# Designing a minibinder for a CPCC domain protein

The target is a cysteine-rich CPCC domain-containing protein from Stappiaceae.

Target sequence: MNRQTACKCCGYNTIGPEGDDSYEICPVCFWEADPVQNANPEFAGGANVPSPDEARRTFSAIGACEPRFLEQVRMPHFTEFPENN

Starting binder sequence: GPSLAELEARLRRLIRQFMQVRRAAPEFVREAHRAGMDDDEGQRLLNLFAPRYNDLRAQITETIKAIEAVLAQ

The predicted pose of the binder on its target:
């Protein structure tokens, strides 16, 4: 059974069971699960232009990891919310 | 058109409103889980947030585009 894991940018359970190195794109914030960036909060210029720290701040403010994705992102589904958060 | 300063003030206001809406949804989901609400019912009720959420995100998008257009001049 495929179980979703948390996107390292937005925290919603939108990434498949391979998690941090899946290279999947989160549909809620559009962060790509790059294992180097996911492990290194200040590392910019991987699969994603911003670092994880930058992307988290941008997501917190506008709902996407970068402004250019604002028309592609979506609200998280009920099942994507992390438990007890 | 509006000045850069006016657009930036509008963006800050929209971001505050958007963050408030985004905080309300996790609180609802926590309550729904405690009440044993099933996923379909939870999704249906969560969808009541969608119009406000999507409207604010659309206004943020438009304001950012307006700011970019001013800066490109």
């Amino acid at each position: 059974m495929n179980r979703q894991t948390a996107c390292k940018c937005c925290g919603y359970n939108t990434i498949g069971p391979e998690g941090d190195d899946s290279y999947e794109i989160c549909p809620v914030c559009f962060w790509e699960a790059d294992p180097v960036q996911n492990a290194n909060p200040e590392f910019a210029g991987g699969a994603n232009v911003p670092s994880p720290d930058e992307a988290r701040r941008t997501f917190s403010a506008i709902g996407a990891c970068e402004p250019r994705f604002l028309e592609q992102v979506r609200m998280p589904h009920f099942t994507e919310f992390p438990e007890n958060n | 058109g509006p000045s850069l300063a006016e657009l930036e003030a509008r963006l800050r206001r929209l971001i505050r409103q958007f963050m408030q809406v985004r905080r309300a949804a996790p609180e609802f989901v926590r309550e729904a889980h405690r009440a044993g609400m099933d996923d379909d019912e939870g999704q249906r009720l969560l969808n009541l947030f969608a119009p406000r959420y999507n409207d604010l995100r659309a206004q943020i998008t438009e304001t950012i585009k307006a700011i970019e257009a001013v800066l490109a001049q």

All structures and effects described here are computed predictions, and real binding may differ.

## 1. p.Gly42Met

What does p.Gly42Met do in the binder's second helix? This variant is predicted to bind far more weakly than the starting design, which remains the parent sequence. Glycine only grazes target Phe78, whereas methionine rests against it, and binder Ala32 and His33 lose that ring. The added bulk may crowd them out.

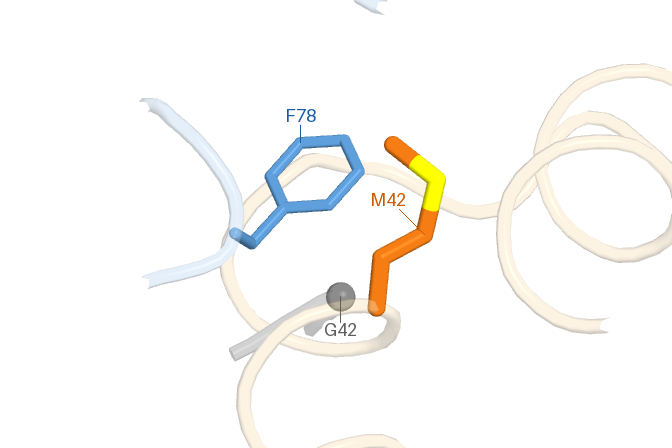
The mutation p.Gly42Met beside target Phe78, with the old side chain gray, the new one orange and the target blue. The close-ups each come from a single predicted structure, whose polar contacts are dashed; the text follows the consensus of the predictions, so the two can differ.

## 2. p.Pro26Ile + p.Val29Leu + p.Thr61Phe

Do the larger hydrophobic groups of p.Pro26Ile + p.Val29Leu + p.Thr61Phe make a difference? Predicted binding is about the same, so the parent sequence stays. In the first helix, Ile26 and Leu29 both add target Met75 to their contacts, but in the second, Phe61 loses threonine's close fit with target Leu70 and Glu71. The binder shifts, and gains may offset losses.

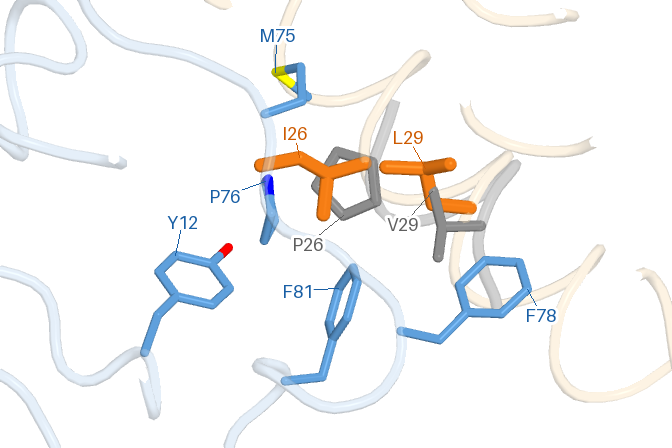
The mutations p.Pro26Ile + p.Val29Leu near target Met75, Phe78 and Phe81, with the old binder overlaid on the new pose.

## 3. p.Arg22Met + p.Leu46Lys + p.Ile60Ser

How does p.Arg22Met + p.Leu46Lys + p.Ile60Ser fare? It is predicted to bind much more weakly and is dropped. In the parent sequence, Arg22 hydrogen-bonds to the target backbone at Phe59 and Ser60, Leu46 nestles among target Met75, Phe78 and Phe81, and Ile60 meets target Ile62. Each mutation changes the chemistry of a contact, but the variant cannot be placed reliably, and none can be blamed alone.

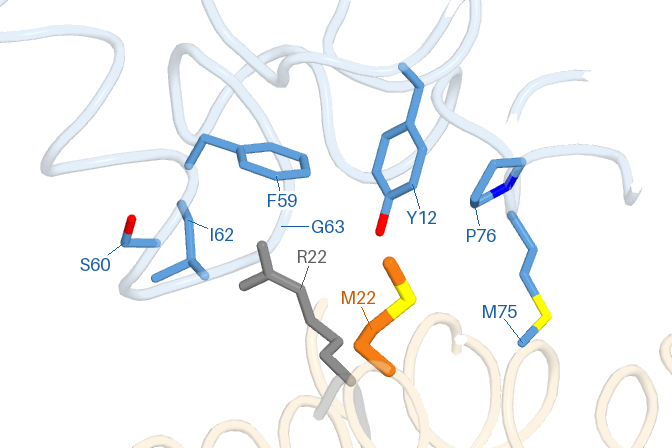
The mutation p.Arg22Met, with target residues including Phe59 and Ser60.

## 4. p.Gly42Asp

What about a short acidic side chain, as in p.Gly42Asp? The design is predicted to bind more weakly, so glycine stays. Aspartate presses on target Phe78, while binder Arg22 loses its snug fit against target Phe59 and Ser60. Taken with methionine, this suggests that position 42 has little room for a side chain.

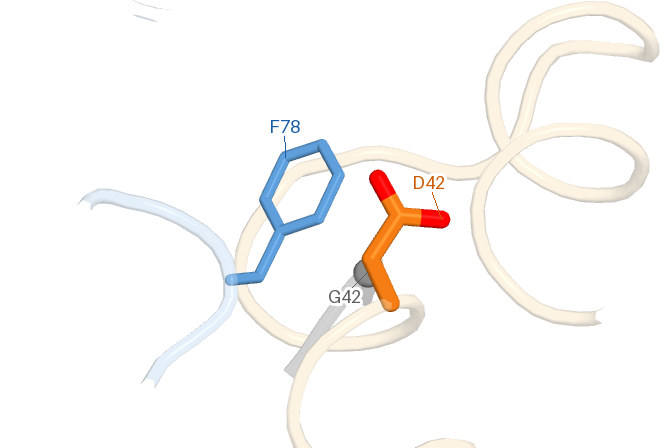
The mutation p.Gly42Asp next to target Phe78.

## 5. p.Phe18Tyr

Does the single hydroxyl added by p.Phe18Tyr matter? Yes: this variant is predicted to bind more weakly and is set aside. The first-helix ring still lies against target Ile62 and Gly63 and gains a hydrogen bond to the Ile62 backbone. However, binder Arg22 loses its bond to target Ser60, and binder Ile15 leaves target Ala61. Accommodating the hydroxyl may cost more than it returns.

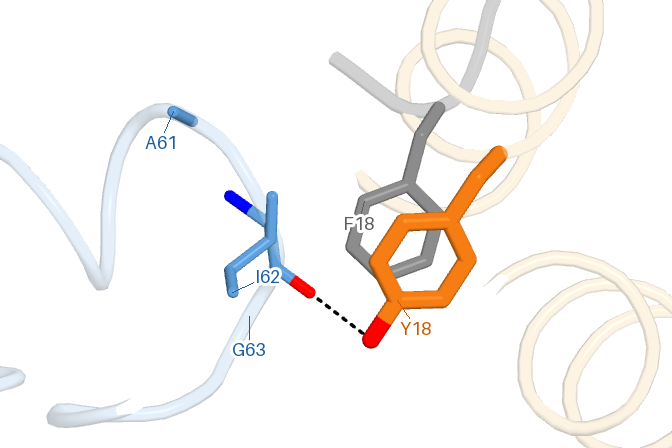
The mutation p.Phe18Tyr with target Ala61, Ile62 and Gly63.

## 6. p.Phe18Pro

And p.Phe18Pro at the same site? Predicted binding is far weaker, and phenylalanine is retained. Proline gives up the contacts with target Ile62 and Gly63 and finds no lasting substitute. Lacking a backbone amide hydrogen, it may also disturb the helix.

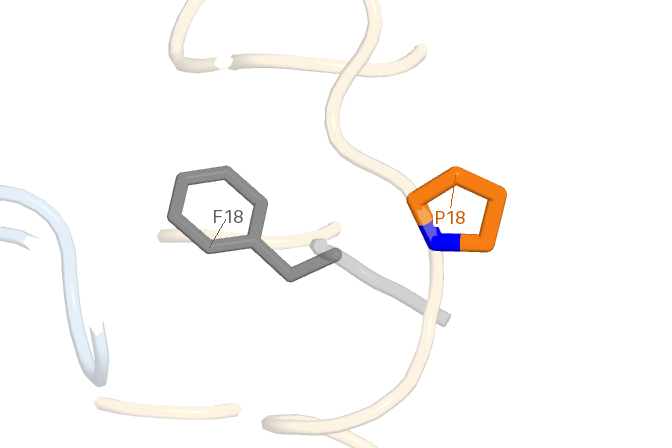
The mutation p.Phe18Pro, with the old binder superimposed on the new pose.

## 7. p.Ala25Phe

What happens when p.Ala25Phe adds a ring to the first helix? This variant is predicted to bind more tightly and becomes the parent sequence. Alanine reaches only target Phe81, while phenylalanine also reaches target Met75. Covering more of this hydrophobic patch probably outweighs the contacts lost by binder Pro26, Arg30 and His33.

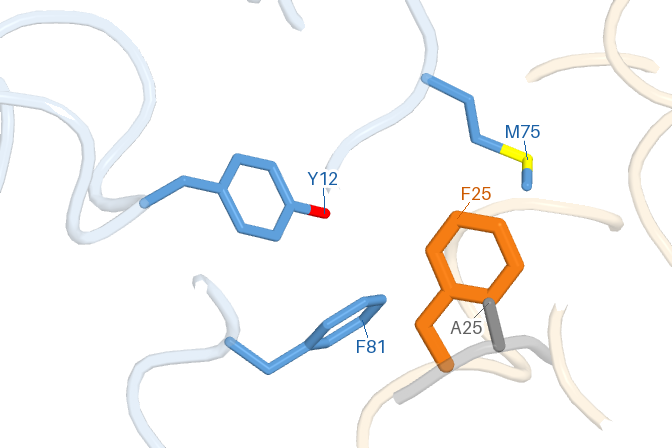
The mutation p.Ala25Phe among target Tyr12, Met75 and Phe81.

## 8. p.His33Ser

How does the design respond to p.His33Ser, further along that helix? Predicted binding hardly moves, and the mutation is not kept. Histidine hydrogen-bonds to target Asn84 and the backbone of target Glu83; serine keeps only the Asn84 bond. The backbone bond therefore seems dispensable.

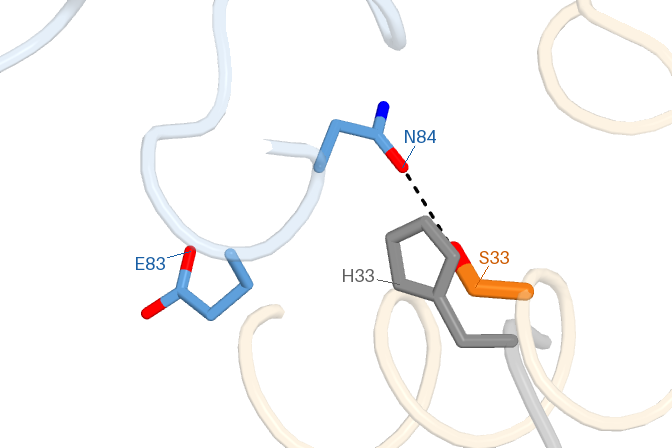
The mutation p.His33Ser beside target Glu83 and Asn84.

## 9. p.Val29Ile + p.Ala50Val + p.Ile60Glu

Where does p.Val29Ile + p.Ala50Val + p.Ile60Glu lead? To a variant predicted to bind much more weakly, which is discarded. Binder Ile29 keeps target Phe78 and Phe81 but loses Glu83, and binder Val50 touches target Met75 as alanine does. Binder Glu60 puts a charge against hydrophobic target Ile62, replacing a nonpolar contact. That mismatch is a plausible cause, though it is not tested alone.

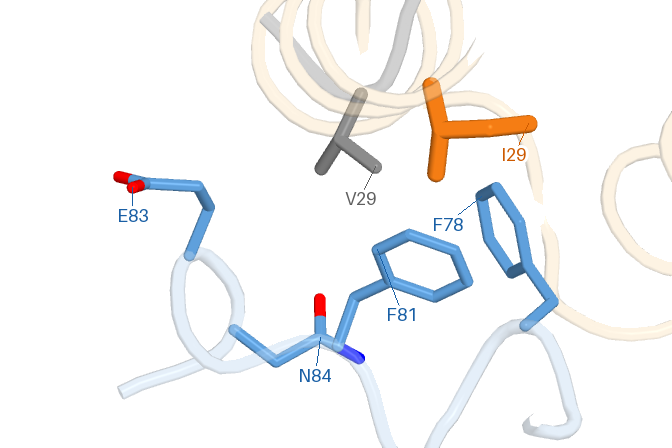
The mutation p.Val29Ile with target Phe78, Phe81, Glu83 and Asn84.

## 10. p.Arg22Lys

What if p.Arg22Lys exchanges one positive side chain for another? The variant is predicted to bind about as tightly, and arginine stays. Lysine preserves the hydrogen bonds to the target backbone at Phe59 and Ser60, suggesting that either long donor can serve these carbonyls.

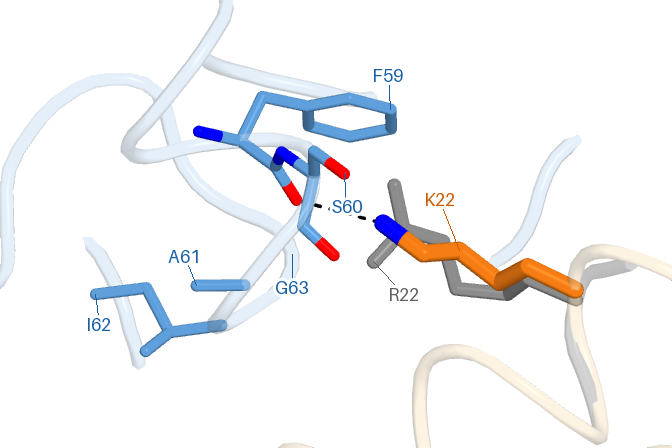
The mutation p.Arg22Lys alongside target Phe59 through Gly63.

## 11. p.Arg57Tyr

What should we expect from p.Arg57Tyr in the second helix? Much weaker binding is predicted, so the parent sequence stands. Like arginine, tyrosine touches target Leu70 and Val73 and bonds to the Leu70 backbone, and it also reaches target Gly63. Binder Thr61 loses target Leu70, perhaps because the rigid ring alters the fit, but the contacts do not explain so large a drop.

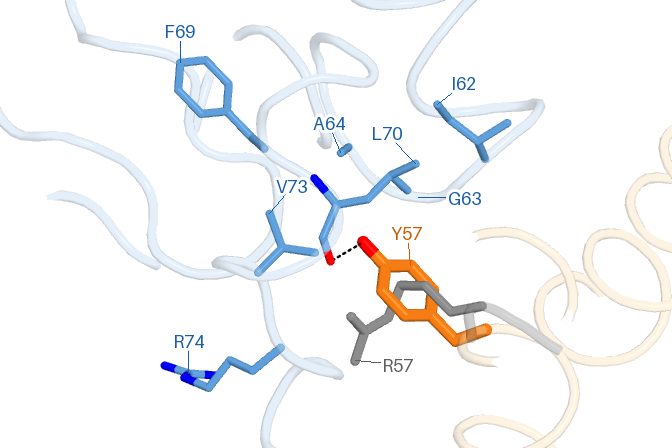
The mutation p.Arg57Tyr, with target residues including Gly63, Leu70 and Val73.

## 12. p.Thr61Asn

One helical turn along, does p.Thr61Asn change anything? Predicted binding is essentially unchanged, and threonine remains. Asparagine keeps the contact with target Leu70 and hydrogen-bonds to target Glu71, which threonine simply leans against. Either small polar residue appears adequate.

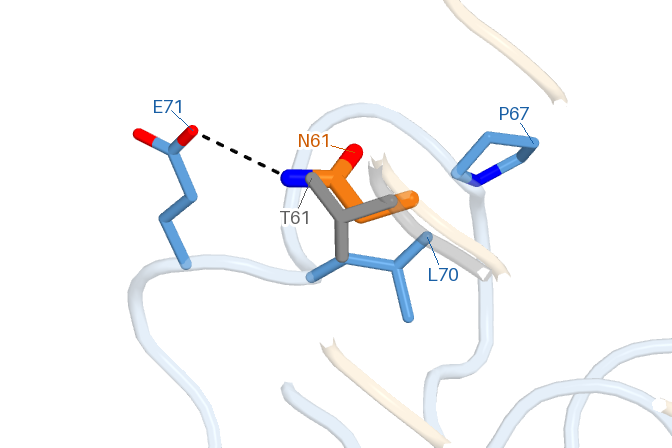
The mutation p.Thr61Asn near target Pro67, Leu70 and Glu71.

## 13. p.Arg57His

How does p.Arg57His compare with the parent sequence? It is predicted to bind more weakly and is not adopted. Histidine bonds to the target backbone at Glu71 and Val73 as well as Leu70, yet binder Phe18 loses target Ile62 and Gly63. The shorter side chain may make its bonds at the expense of the fit elsewhere.

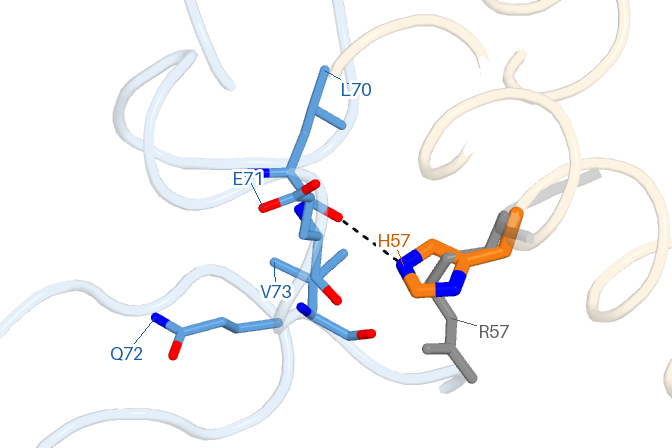
The mutation p.Arg57His by target Leu70 through Val73, with the old binder overlaid on the new pose.

## 14. p.Arg22Ile + p.Ala50Tyr + p.Lys65Gln

What comes of p.Arg22Ile + p.Ala50Tyr + p.Lys65Gln? The combination is predicted to bind far more weakly and is left behind. Binder Ile22 cannot make arginine's hydrogen bonds to target Phe59 and Ser60, and binder Gln65 forfeits the salt bridge to target Glu71. Binder Tyr50 still meets target Met75. The polar losses are likely contributors, although their effects cannot be separated from the added bulk.

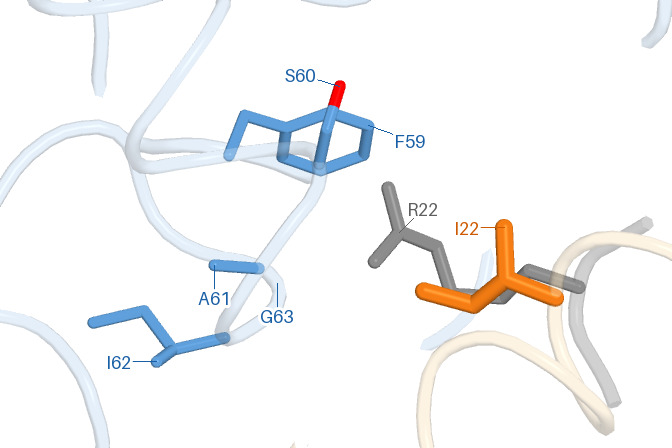
The mutation p.Arg22Ile with target Phe59 through Gly63.

## 15. p.Arg57Leu

And an aliphatic side chain, with p.Arg57Leu? Predicted binding stays roughly level, so arginine is retained. Leucine keeps target Val73 but loses both the contact and the hydrogen bond with target Leu70. Since tyrosine and histidine keep that bond yet fare worse, shape may matter more here than hydrogen bonding.

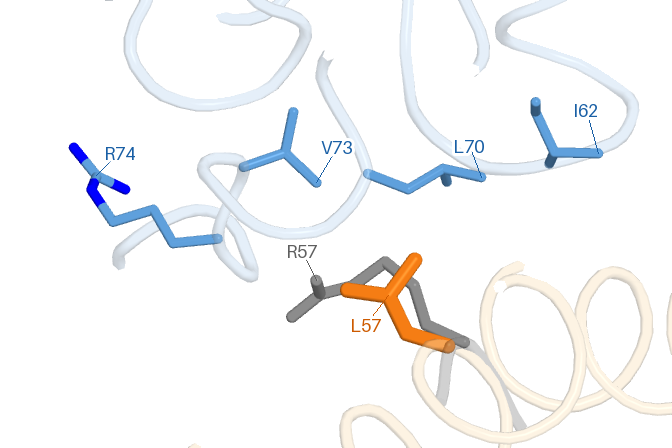
The mutation p.Arg57Leu near target Ile62, Leu70, Val73 and Arg74.

## 16. p.Met19Gln + p.Ala32Val + p.His33Arg

What does p.Met19Gln + p.Ala32Val + p.His33Arg do along the first helix? This variant is predicted to bind more tightly and is carried forward. Where methionine only brushes the target, binder Gln19 hydrogen-bonds to the backbone of target Ser60. Binder Val32 offers target Phe78 a larger nonpolar group. Binder Arg33 joins it there, keeping the bond to target Asn84 but losing the one to Glu83. Any of these mutations could contribute.

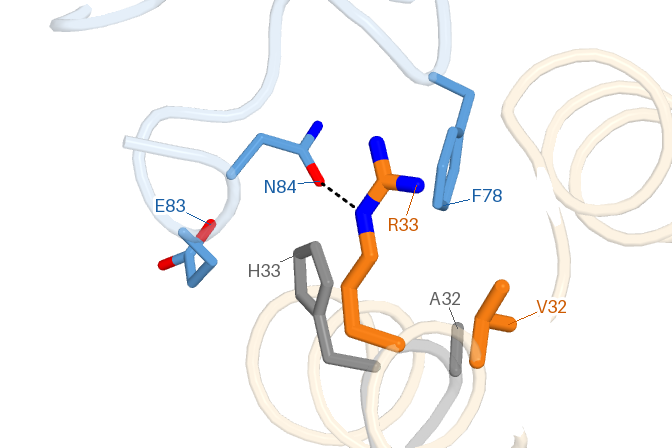
The mutations p.Ala32Val + p.His33Arg with target Phe78, Glu83 and Asn84.

## What this target wants

The best design carries p.Met19Gln + p.Ala25Phe + p.Ala32Val + p.His33Arg. It is predicted to bind far more tightly than the start, with a confidently modelled interface.

Final binder sequence: GPSLAELEARLRRLIRQFQQVRRAFPEFVREVRRAGMDDDEGQRLLNLFAPRYNDLRAQITETIKAIEAVLAQ

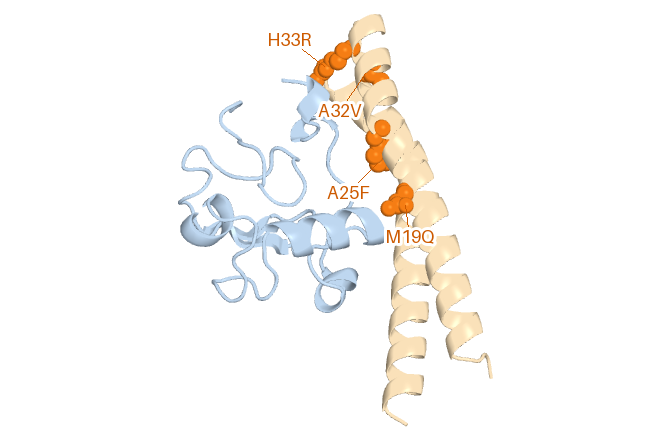
The final complex, with the target pale blue, the binder pale orange and the mutated side chains as orange spheres.

The predictions favor hydrophobic cover over two target patches. Binder Phe25, Phe28, Val29, Val32 and Leu46 cover target Met75, Phe78 and Phe81, with the ring at 25 the one gain shown in isolation. Binder Ile15, Phe18 and Ile60 surround target Ile62.

Around these patches, they favor a binder with arginine or lysine at 22 to reach the target backbone, and with Gln19, Val32 and Arg33 as a set. Arginine or leucine suits 57, and threonine or asparagine suits 61. Lys65 supplies a salt bridge whose individual worth is untested.

They disfavor enlarging Gly42, replacing Phe18 with tyrosine or proline, and placing aromatic rings at 57. Charges at 46 and 60 and nonpolar residues at 22 also look risky, though that evidence comes only from combined mutations.